# Side-chain changes in a nanobody against 5-carboxymethyl-2-hydroxymuconate delta isomerase

The site on 5-carboxymethyl-2-hydroxymuconate delta isomerase from Streptomycetaceae posed a problem of mixed chemistry. Its helices placed tryptophan and leucine near charged glutamate and arginine, while its loops offered more arginines, small residues and backbone groups. A binder had to cover nonpolar surface without leaving polar groups stripped of water and unpaired.

Target sequence: MPHITVDYSPQLADAFDRPGFVRELHPLVREWVASRGVCKTFFRPAAETWVDASDGQLVAFVHIAIGLLPGRPEGLKARLSEEVLRLLDKHLRPVLGREVVRSAEVRDLTASYRLRTGW

Starting nanobody (VHH) sequence: QVQLQESGGGLVQAGGSLRLSCTTSGFTSDIGQLSWFRQAPGEEREFVGAIVWRVGFTDYADSVEGRFTISRDNAKNTFYLQMNSLKTEDTAVYYCARPSNPDKYTRDPKDFGVWGQGTQVTVSS

Predicted complex (target, then binder):
């Protein structure tokens, strides 16, 4: 752990500095969990998007889910989500004529979670 | 390996204040949660509060929230328990502790693998 997914509207590809975001995201998350684990981030462009009644023409989104081992207080998880959104805004250029809805959450990984590294 | 040593315990009157210290040796950047527990005679160890060292997030048991404050001094590898408005029911041996799994956040004393020796706090009426 951490296990991180980033769902995003593909129209944002040129505006979203994903390498720069990841470069800062992983140290940020490690500070909050003090983890020596493998921080993994998956960027998943959505095949089709709708935000409210709008298709993906005028409104795009980015949603970040951070999977951590359970037990952390809700206040800690909420503060981490806020810090992740602040970081996202540094790496997501405004797109003229397009609103971008941004969200983040921390999820508890289930008790079945297992990690192996190396070969 | 991290080693923990408490200090600052003593006798204090109800309504008074006391500050406990926990000094870490072998401290590294991988220290996550550090916690205070207490144990009165004949009772189990009770969670008092915790700090997530690197980010300074603090968490407290309901029985002490608003009265106790945890802080840290990175330069001295020390974290503190400031106890205000002390009550006789705060009388206990106070321990600092670190979880066995540094990736885990927990209030359960069974999940802690590193403990200090303890320091006695006695609150007289």
């Amino acid at each position: 752990m951490p296990h991180i997914t980033v769902d995003y509207s593909p129209q944002l590809a040129d505006a979203f500095d994903r390498p720069g975001f990841v470069r800062e995201l992983h140290p940020l998350v490690r500070e909050w969990v003090a983890s020596r684990g493998v921080c993994k981030t998956f960027f998943r462009p959505a095949a089709e998007t709708w935000v409210d009644a709008s298709d993906g023409q005028l409104v795009a989104f980015v949603h970040i889910a951070i999977g951590l081992l359970p037990g952390r207080p809700e206040g800690l998880k909420a503060r981490l989500s806020e810090e992740v959104l602040r970081l996202l805004d540094k790496h997501l250029r405004p797109v003229l004529g397009r609103e971008v809805v941004r969200s983040a959450e921390v999820r508890d990984l289930t008790a079945s979670y297992r990690l192996r590294t190396g070969w | 390996q991290v080693q923990l040593q408490e200090s600052g315990g003593g006798l204090v009157q109800a309504g008074g204040s006391l500050r406990l210290s926990c000094t870490t040796s072998g401290f590294t950047s991988d220290i996550g949660q550090l916690s205070w527990f207490r144990q009165a005679p004949g009772e189990e160890r009770e969670f008092v509060g915790a700090i997530v060292w690197r980010v300074g997030f603090t968490d407290y048991a309901d029985s002490v929230e608003g009265r106790f404050t945890i802080s840290r001094d990175n330069a001295k590898n020390t974290f503190y328990l400031q106890m205000n408005s002390l009550k006789t029911e705060d009388t206990a041996v106070y321990y600092c502790a670190r979880p066995s799994n540094p990736d885990k956040y927990t209030r359960d004393p069974k999940d802690f693998g590193v403990w200090g020796q303890g320091t006695q706090v006695t609150v007289s009426s």

All structures and binding outcomes here were computer predictions from a modelled interface, not measurements. Residues were numbered sequentially along each chain, without an antibody numbering scheme.

In the starting binder, Asp30 in CDR1 formed a salt bridge with target Arg36. In CDR2, Val52, Arg54, Val55, Phe57 and Asp59 together covered target Glu31, Trp32, Pro73, Gly75, Leu76 and Arg79. In CDR3, Pro102, Asp103 and Tyr105 met the target's loops. Each variant was built on the running best and compared with it.

## Gln33Tyr

Gln33Tyr, in CDR1, was expected to enhance affinity and became the running best. The glutamine had made no consistent contact with the target, whereas the tyrosine just grazed target Ala34. The ring may have filled space at the edge of the interface, though so light a contact did not fully explain the gain.

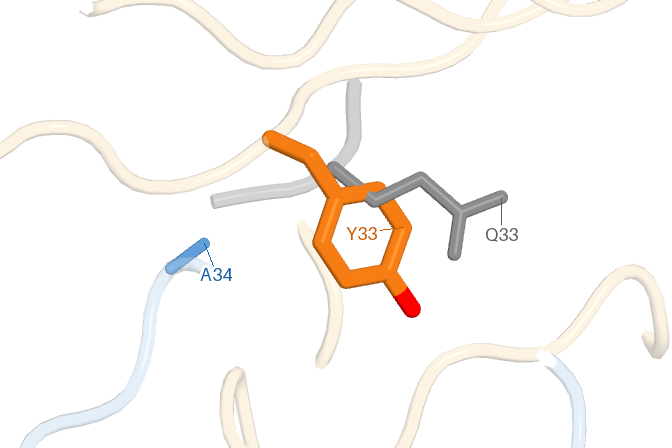
Gln33Tyr near target Ala34, with the old side chain in gray, the new one in orange and the target in blue. Each close-up shows one of several predicted models, with close polar atoms joined by dashes; the discussion ignores those that don't recur across predictions.

## Ser29Gly

The CDR1 change Ser29Gly was expected to leave affinity about the same, and it was not kept. The serine had hydrogen-bonded to target Arg36, which the glycine only brushed. That bond apparently contributed little, as often happens when water can stand in for a lost partner.

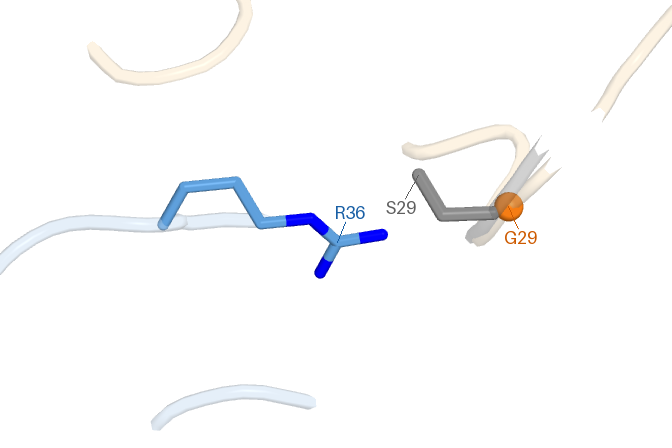
Ser29Gly beside target Arg36.

## Tyr105Val

In CDR3, Tyr105Val was expected to reduce affinity greatly, so tyrosine stayed. Its ring had lain across target Gly71, Arg72 and Pro73. Valine packed against Arg72 alone and shared a backbone-to-backbone hydrogen bond with it, which seemingly could not make up for the lost coverage of the loop.

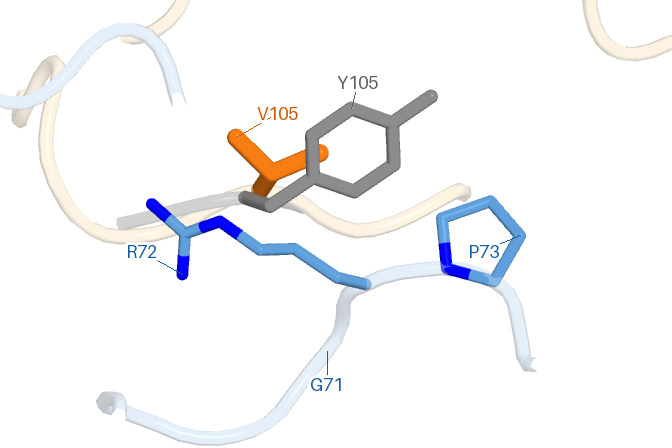
Tyr105Val with target Gly71, Arg72 and Pro73.

## Tyr105Asp

A large reduction in affinity was also expected for Tyr105Asp, which was set aside. Tyrosine had covered the target loop from Gly71 to Pro73, but this variant could not be placed reliably. Although aspartate might seem a natural partner for target Arg72, a short charged group was probably a poor substitute for a broad ring.

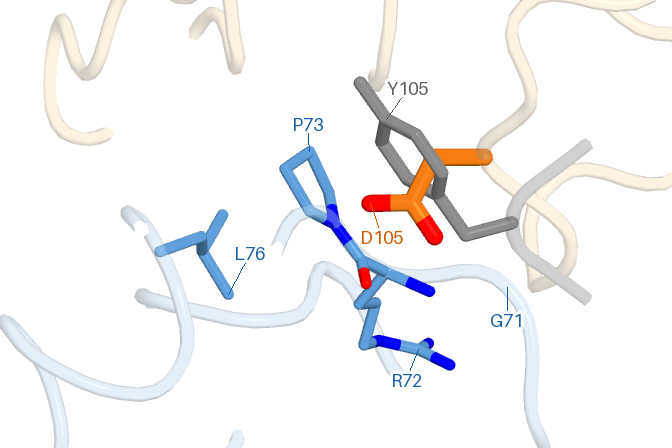
Tyr105Asp with target Gly71, Arg72, Pro73 and Leu76.

## Gly32Lys

Gly32Lys, in the binder's CDR1, was expected to reduce affinity sharply and was dropped. The glycine had made glancing contact with target Ala34, and with lysine no dependable binding geometry emerged. There may have been no room for a long side chain, or its charge may have been unwelcome near target Arg36.

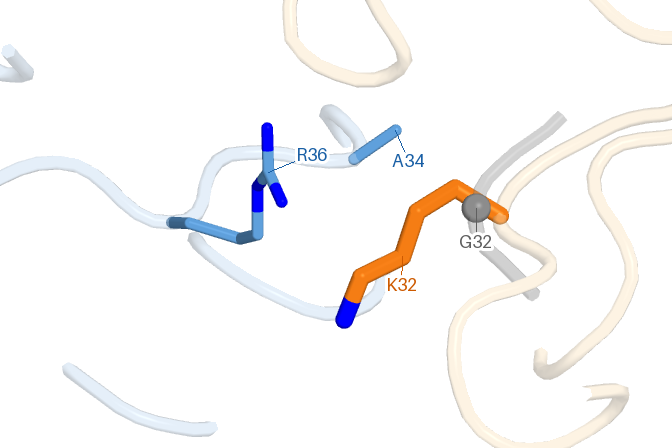
Gly32Lys near target Ala34 and Arg36.

## Tyr105Phe

Removing a CDR3 hydroxyl through Tyr105Phe was expected to reduce affinity, and the running best stood. Phenylalanine rested on target Gly71, Arg72 and Pro73 just as tyrosine had, so the contacts did not explain the loss. The penalty was milder than with valine or aspartate, suggesting that the ring supplied much of this position's value.

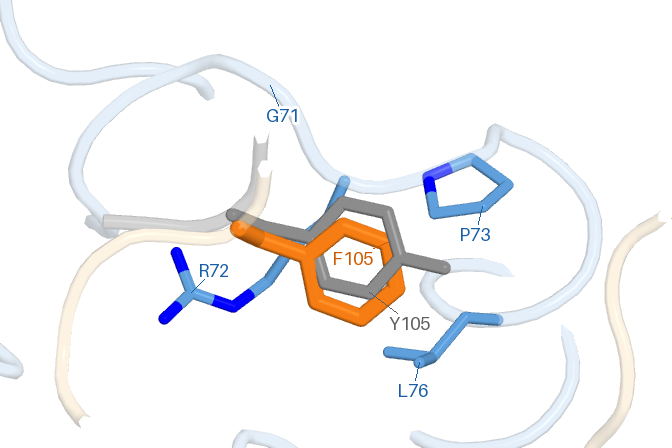
Tyr105Phe alongside target Gly71, Arg72, Pro73 and Leu76.

## Asp103Gln

The CDR3 variant Asp103Gln was expected to reduce affinity and was not carried forward. Aspartate had packed against target Met1 and Ser35, with hydrogen bonds to Ser35 and the backbone of Arg36. Glutamine kept only the Ser35 packing and a backbone hydrogen bond to target Arg72. Binder Asp30 gained packing and a salt bridge with target Arg36, but these apparently did not offset the loss of the short carboxylate's hydrogen bonds.

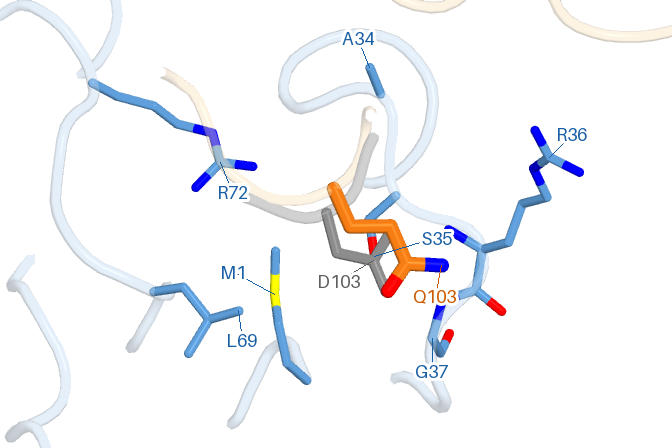
Asp103Gln among target residues including Met1, Ser35, Arg36 and Arg72.

## Arg54Ala

Arg54Ala, in CDR2, was expected to enhance affinity, and it joined Gln33Tyr in the running best. Arginine had packed against target Glu31 and formed a salt bridge with it, while alanine retained just the packing. The bridge may not have repaid the cost of desolvating and immobilizing a long, flexible side chain. Shedding positive charge opposite an arginine-rich site could also have helped.

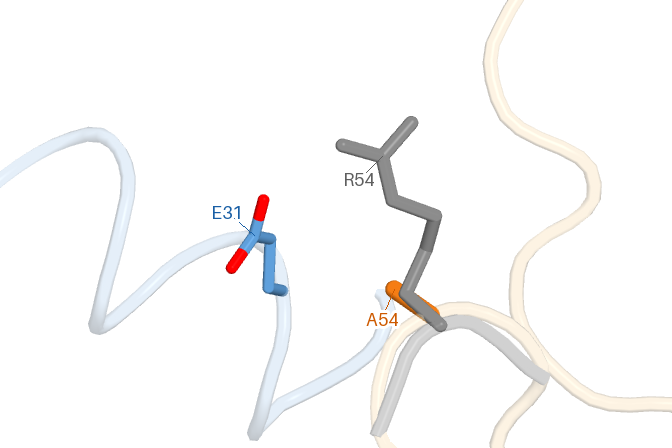
Arg54Ala beside target Glu31.

## Tyr105Phe with Ala54 present

Made again on the new running best, Tyr105Phe was still expected to reduce affinity and was left out. The ring kept its contacts with target Gly71, Arg72 and Pro73, but this time binder Asp103 stopped packing against target Ser35. The hydroxyl may therefore have helped indirectly to position CDR3.

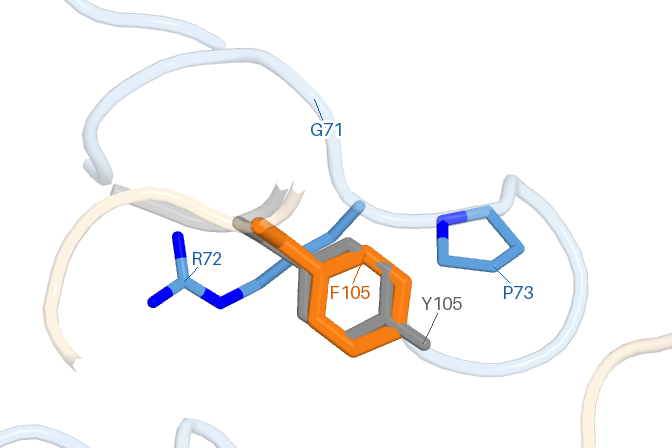
Tyr105Phe with target Gly71, Arg72 and Pro73.

## Phe57Glu

In CDR2, Phe57Glu was expected to reduce affinity substantially and was discarded. Phenylalanine had spanned target Trp32, Pro73, Gly75, Leu76 and Arg79. Glutamate gained a salt bridge with Arg79 but no longer reached Pro73 or Gly75. Elsewhere, binder Tyr33 lost its packing against target Ala34, and binder Asp103 its hydrogen bond to target Ser35. An ion pair seemed unable to replace a ring on this largely nonpolar patch.

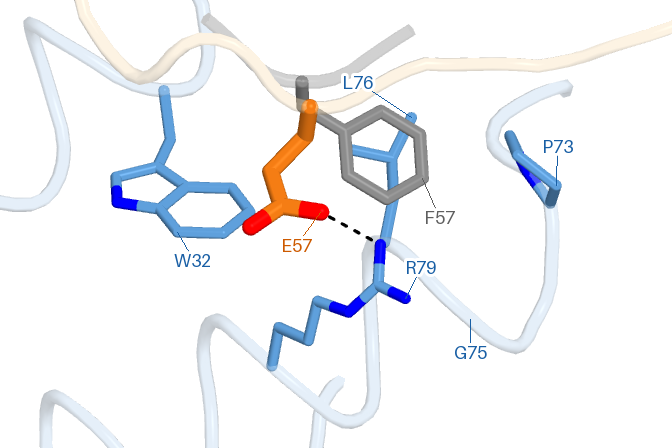
Phe57Glu with target Trp32, Pro73, Gly75, Leu76 and Arg79.

## Ser29Gly with Ala54 present

On this background too, Ser29Gly was expected to have little effect on affinity, and serine remained. Both residues now only skimmed target Arg36, consistent with a peripheral position whose side chain mattered little.

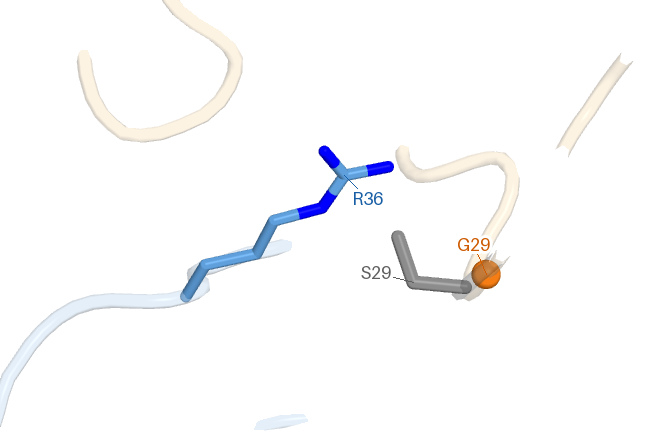
Ser29Gly near target Arg36.

## Val55Asn

Affinity was expected to be much reduced by the CDR2 change Val55Asn, which was not retained. Valine had sat against target Glu31 and Trp32. Asparagine stayed on Trp32 and hydrogen-bonded to its backbone, but gave up Glu31. Packing was also lost between binder Tyr33 and target Ala34, and between binder Phe57 and target Trp32. The polar amide may have gained its bond at the expense of the surrounding fit.

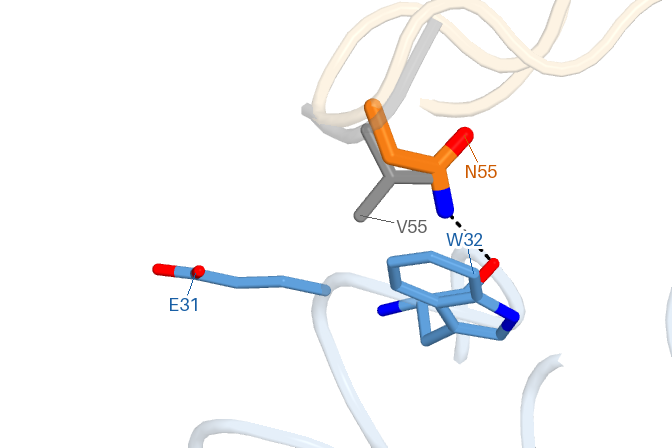
Val55Asn with target Glu31 and Trp32.

## Tyr105Trp

With Tyr105Trp, expected affinity was essentially unchanged, so the running best kept tyrosine. The indole covered the same target residues, Gly71, Arg72 and Pro73. Tryptophan and tyrosine are both larger than phenylalanine and both carry a polar group, and either property might explain why they fared better.

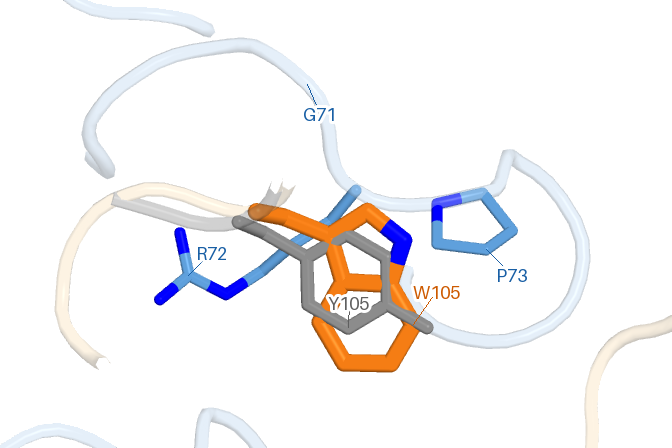
Tyr105Trp beside target Gly71, Arg72 and Pro73.

## Phe57Lys

Phe57Lys was expected to reduce affinity severely and was rejected. Phenylalanine had bridged the target helices bearing Trp32 and Leu76, whereas the lysine variant had no trustworthy placement. Loss of the ring was a likely cause, perhaps compounded by a positive charge near target Arg79.

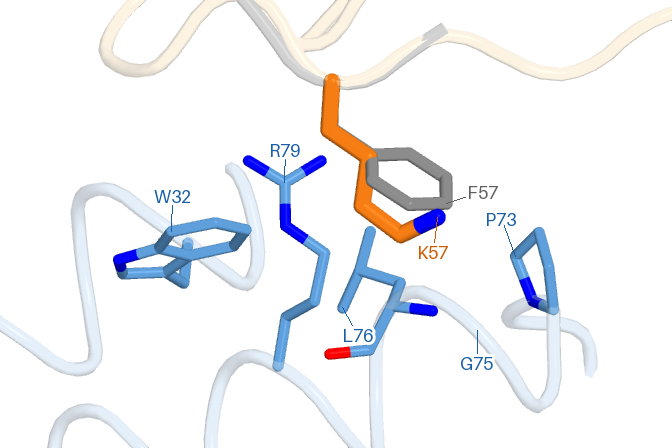
Phe57Lys laid onto the earlier design's pose, with target Trp32, Pro73, Gly75, Leu76 and Arg79.

## Asp103Trp

A steep reduction in affinity was expected from Asp103Trp, and aspartate was retained. Tryptophan lay against target Ser35 and Arg36 and preserved the backbone hydrogen bond to Arg72. However, it lost the contact with target Met1 and the hydrogen bonds to Ser35 and Arg36, while binder Tyr33 ceased packing against target Ala34. As with glutamine, the result suggested that this loop suited a compact, charged hydrogen-bond acceptor.

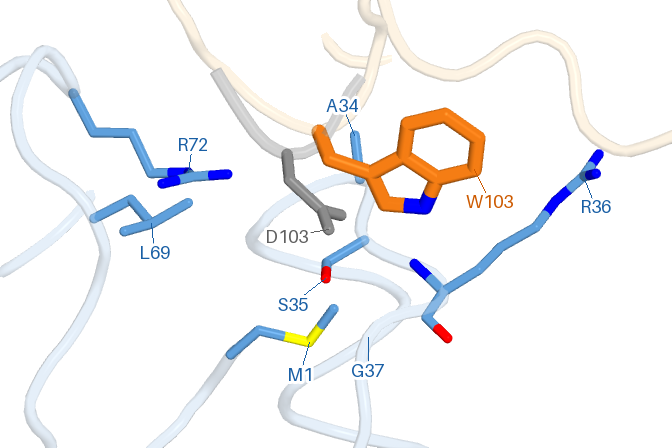
Asp103Trp among target residues including Met1, Ser35, Arg36 and Arg72.

## Phe57Ile

The Phe57Ile variant was expected to have greatly reduced affinity and was not adopted. In place of the ring's broad contact with the patch around target Trp32 and Leu76, no reliable bound arrangement was found. Hydrophobicity alone appeared insufficient, perhaps because a branched side chain lacked the ring's reach and flat face.

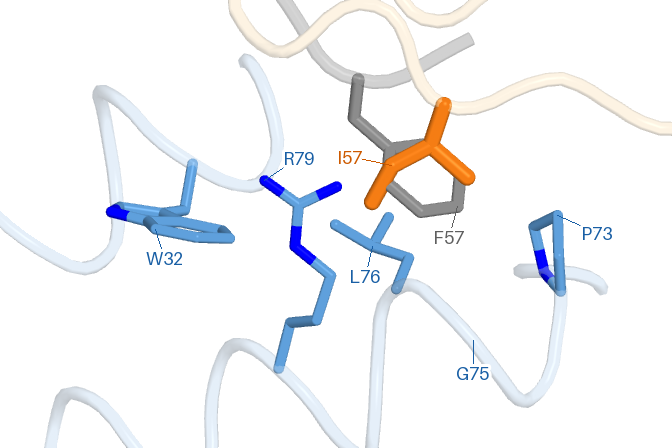
Phe57Ile with target Trp32, Pro73, Gly75, Leu76 and Arg79.

## Val55Pro

Val55Pro was expected to reduce affinity by a wide margin, leaving the running best as it was. Valine had contacted target Glu31 and Trp32, but the proline variant's position was too uncertain to assign contacts. Proline restricts the backbone and removes its amide hydrogen, which may have distorted CDR2.

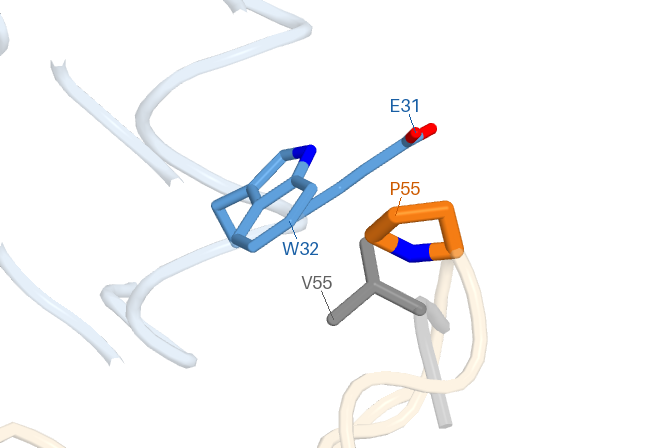
Val55Pro with target Glu31 and Trp32.

## Phe57Tyr

Phe57Tyr was expected to leave affinity roughly level, and phenylalanine stayed. Tyrosine maintained contact with target Trp32, Gly75, Leu76 and Arg79, lost Pro73, and added a hydrogen bond to the backbone of Leu76. The shared aromatic ring probably did most of the work, with the new bond bringing no clear net benefit.

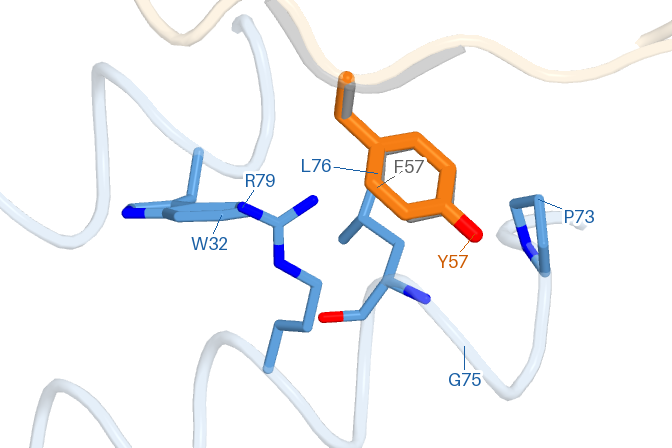
Phe57Tyr alongside target Trp32, Pro73, Gly75, Leu76 and Arg79.

## Gln33Tyr and Arg54Ala together

The best design overall carried Gln33Tyr and Arg54Ala. Together they were expected to enhance affinity greatly over the starting nanobody, although the interface was predicted with only moderate confidence.

Final sequence: QVQLQESGGGLVQAGGSLRLSCTTSGFTSDIGYLSWFRQAPGEEREFVGAIVWAVGFTDYADSVEGRFTISRDNAKNTFYLQMNSLKTEDTAVYYCARPSNPDKYTRDPKDFGVWGQGTQVTVSS

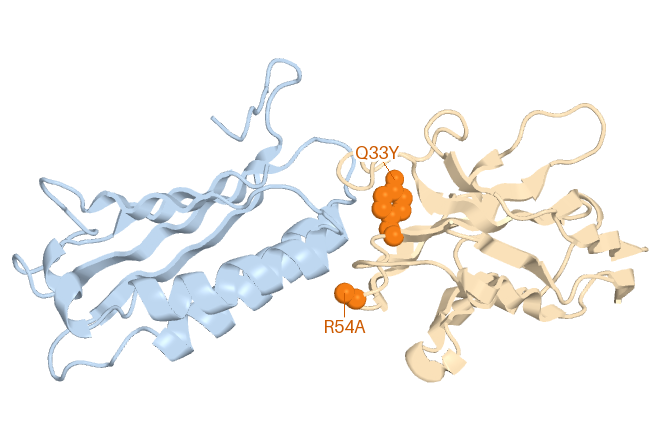
The whole final complex, with the target in pale blue, the binder in pale orange and the Gln33Tyr and Arg54Ala side chains as orange spheres.

## What the predictions favored

The predictions favored an interface carried by binder positions 55, 57, 103 and 105. Position 57 called for phenylalanine or tyrosine against target Trp32, Leu76 and Arg79, and position 105 for tyrosine or tryptophan across the target loop from Gly71 to Pro73. Of the residues tried, aspartate at 103 best suited target Ser35 and the Arg36 backbone, and nonpolar valine at 55 best suited target Glu31 and Trp32.

Around that core, the binder did better with tyrosine at 33, which packed against target Ala34 in the final model, and with alanine at 54 beside target Glu31. Position 29 accepted serine or glycine. The predictions argued against nonaromatic residues at 57 or 105, larger neutral ones at 103, asparagine or proline at 55, and lysine at 32. They also disfavored giving up broad packing to gain an isolated salt bridge or hydrogen bond.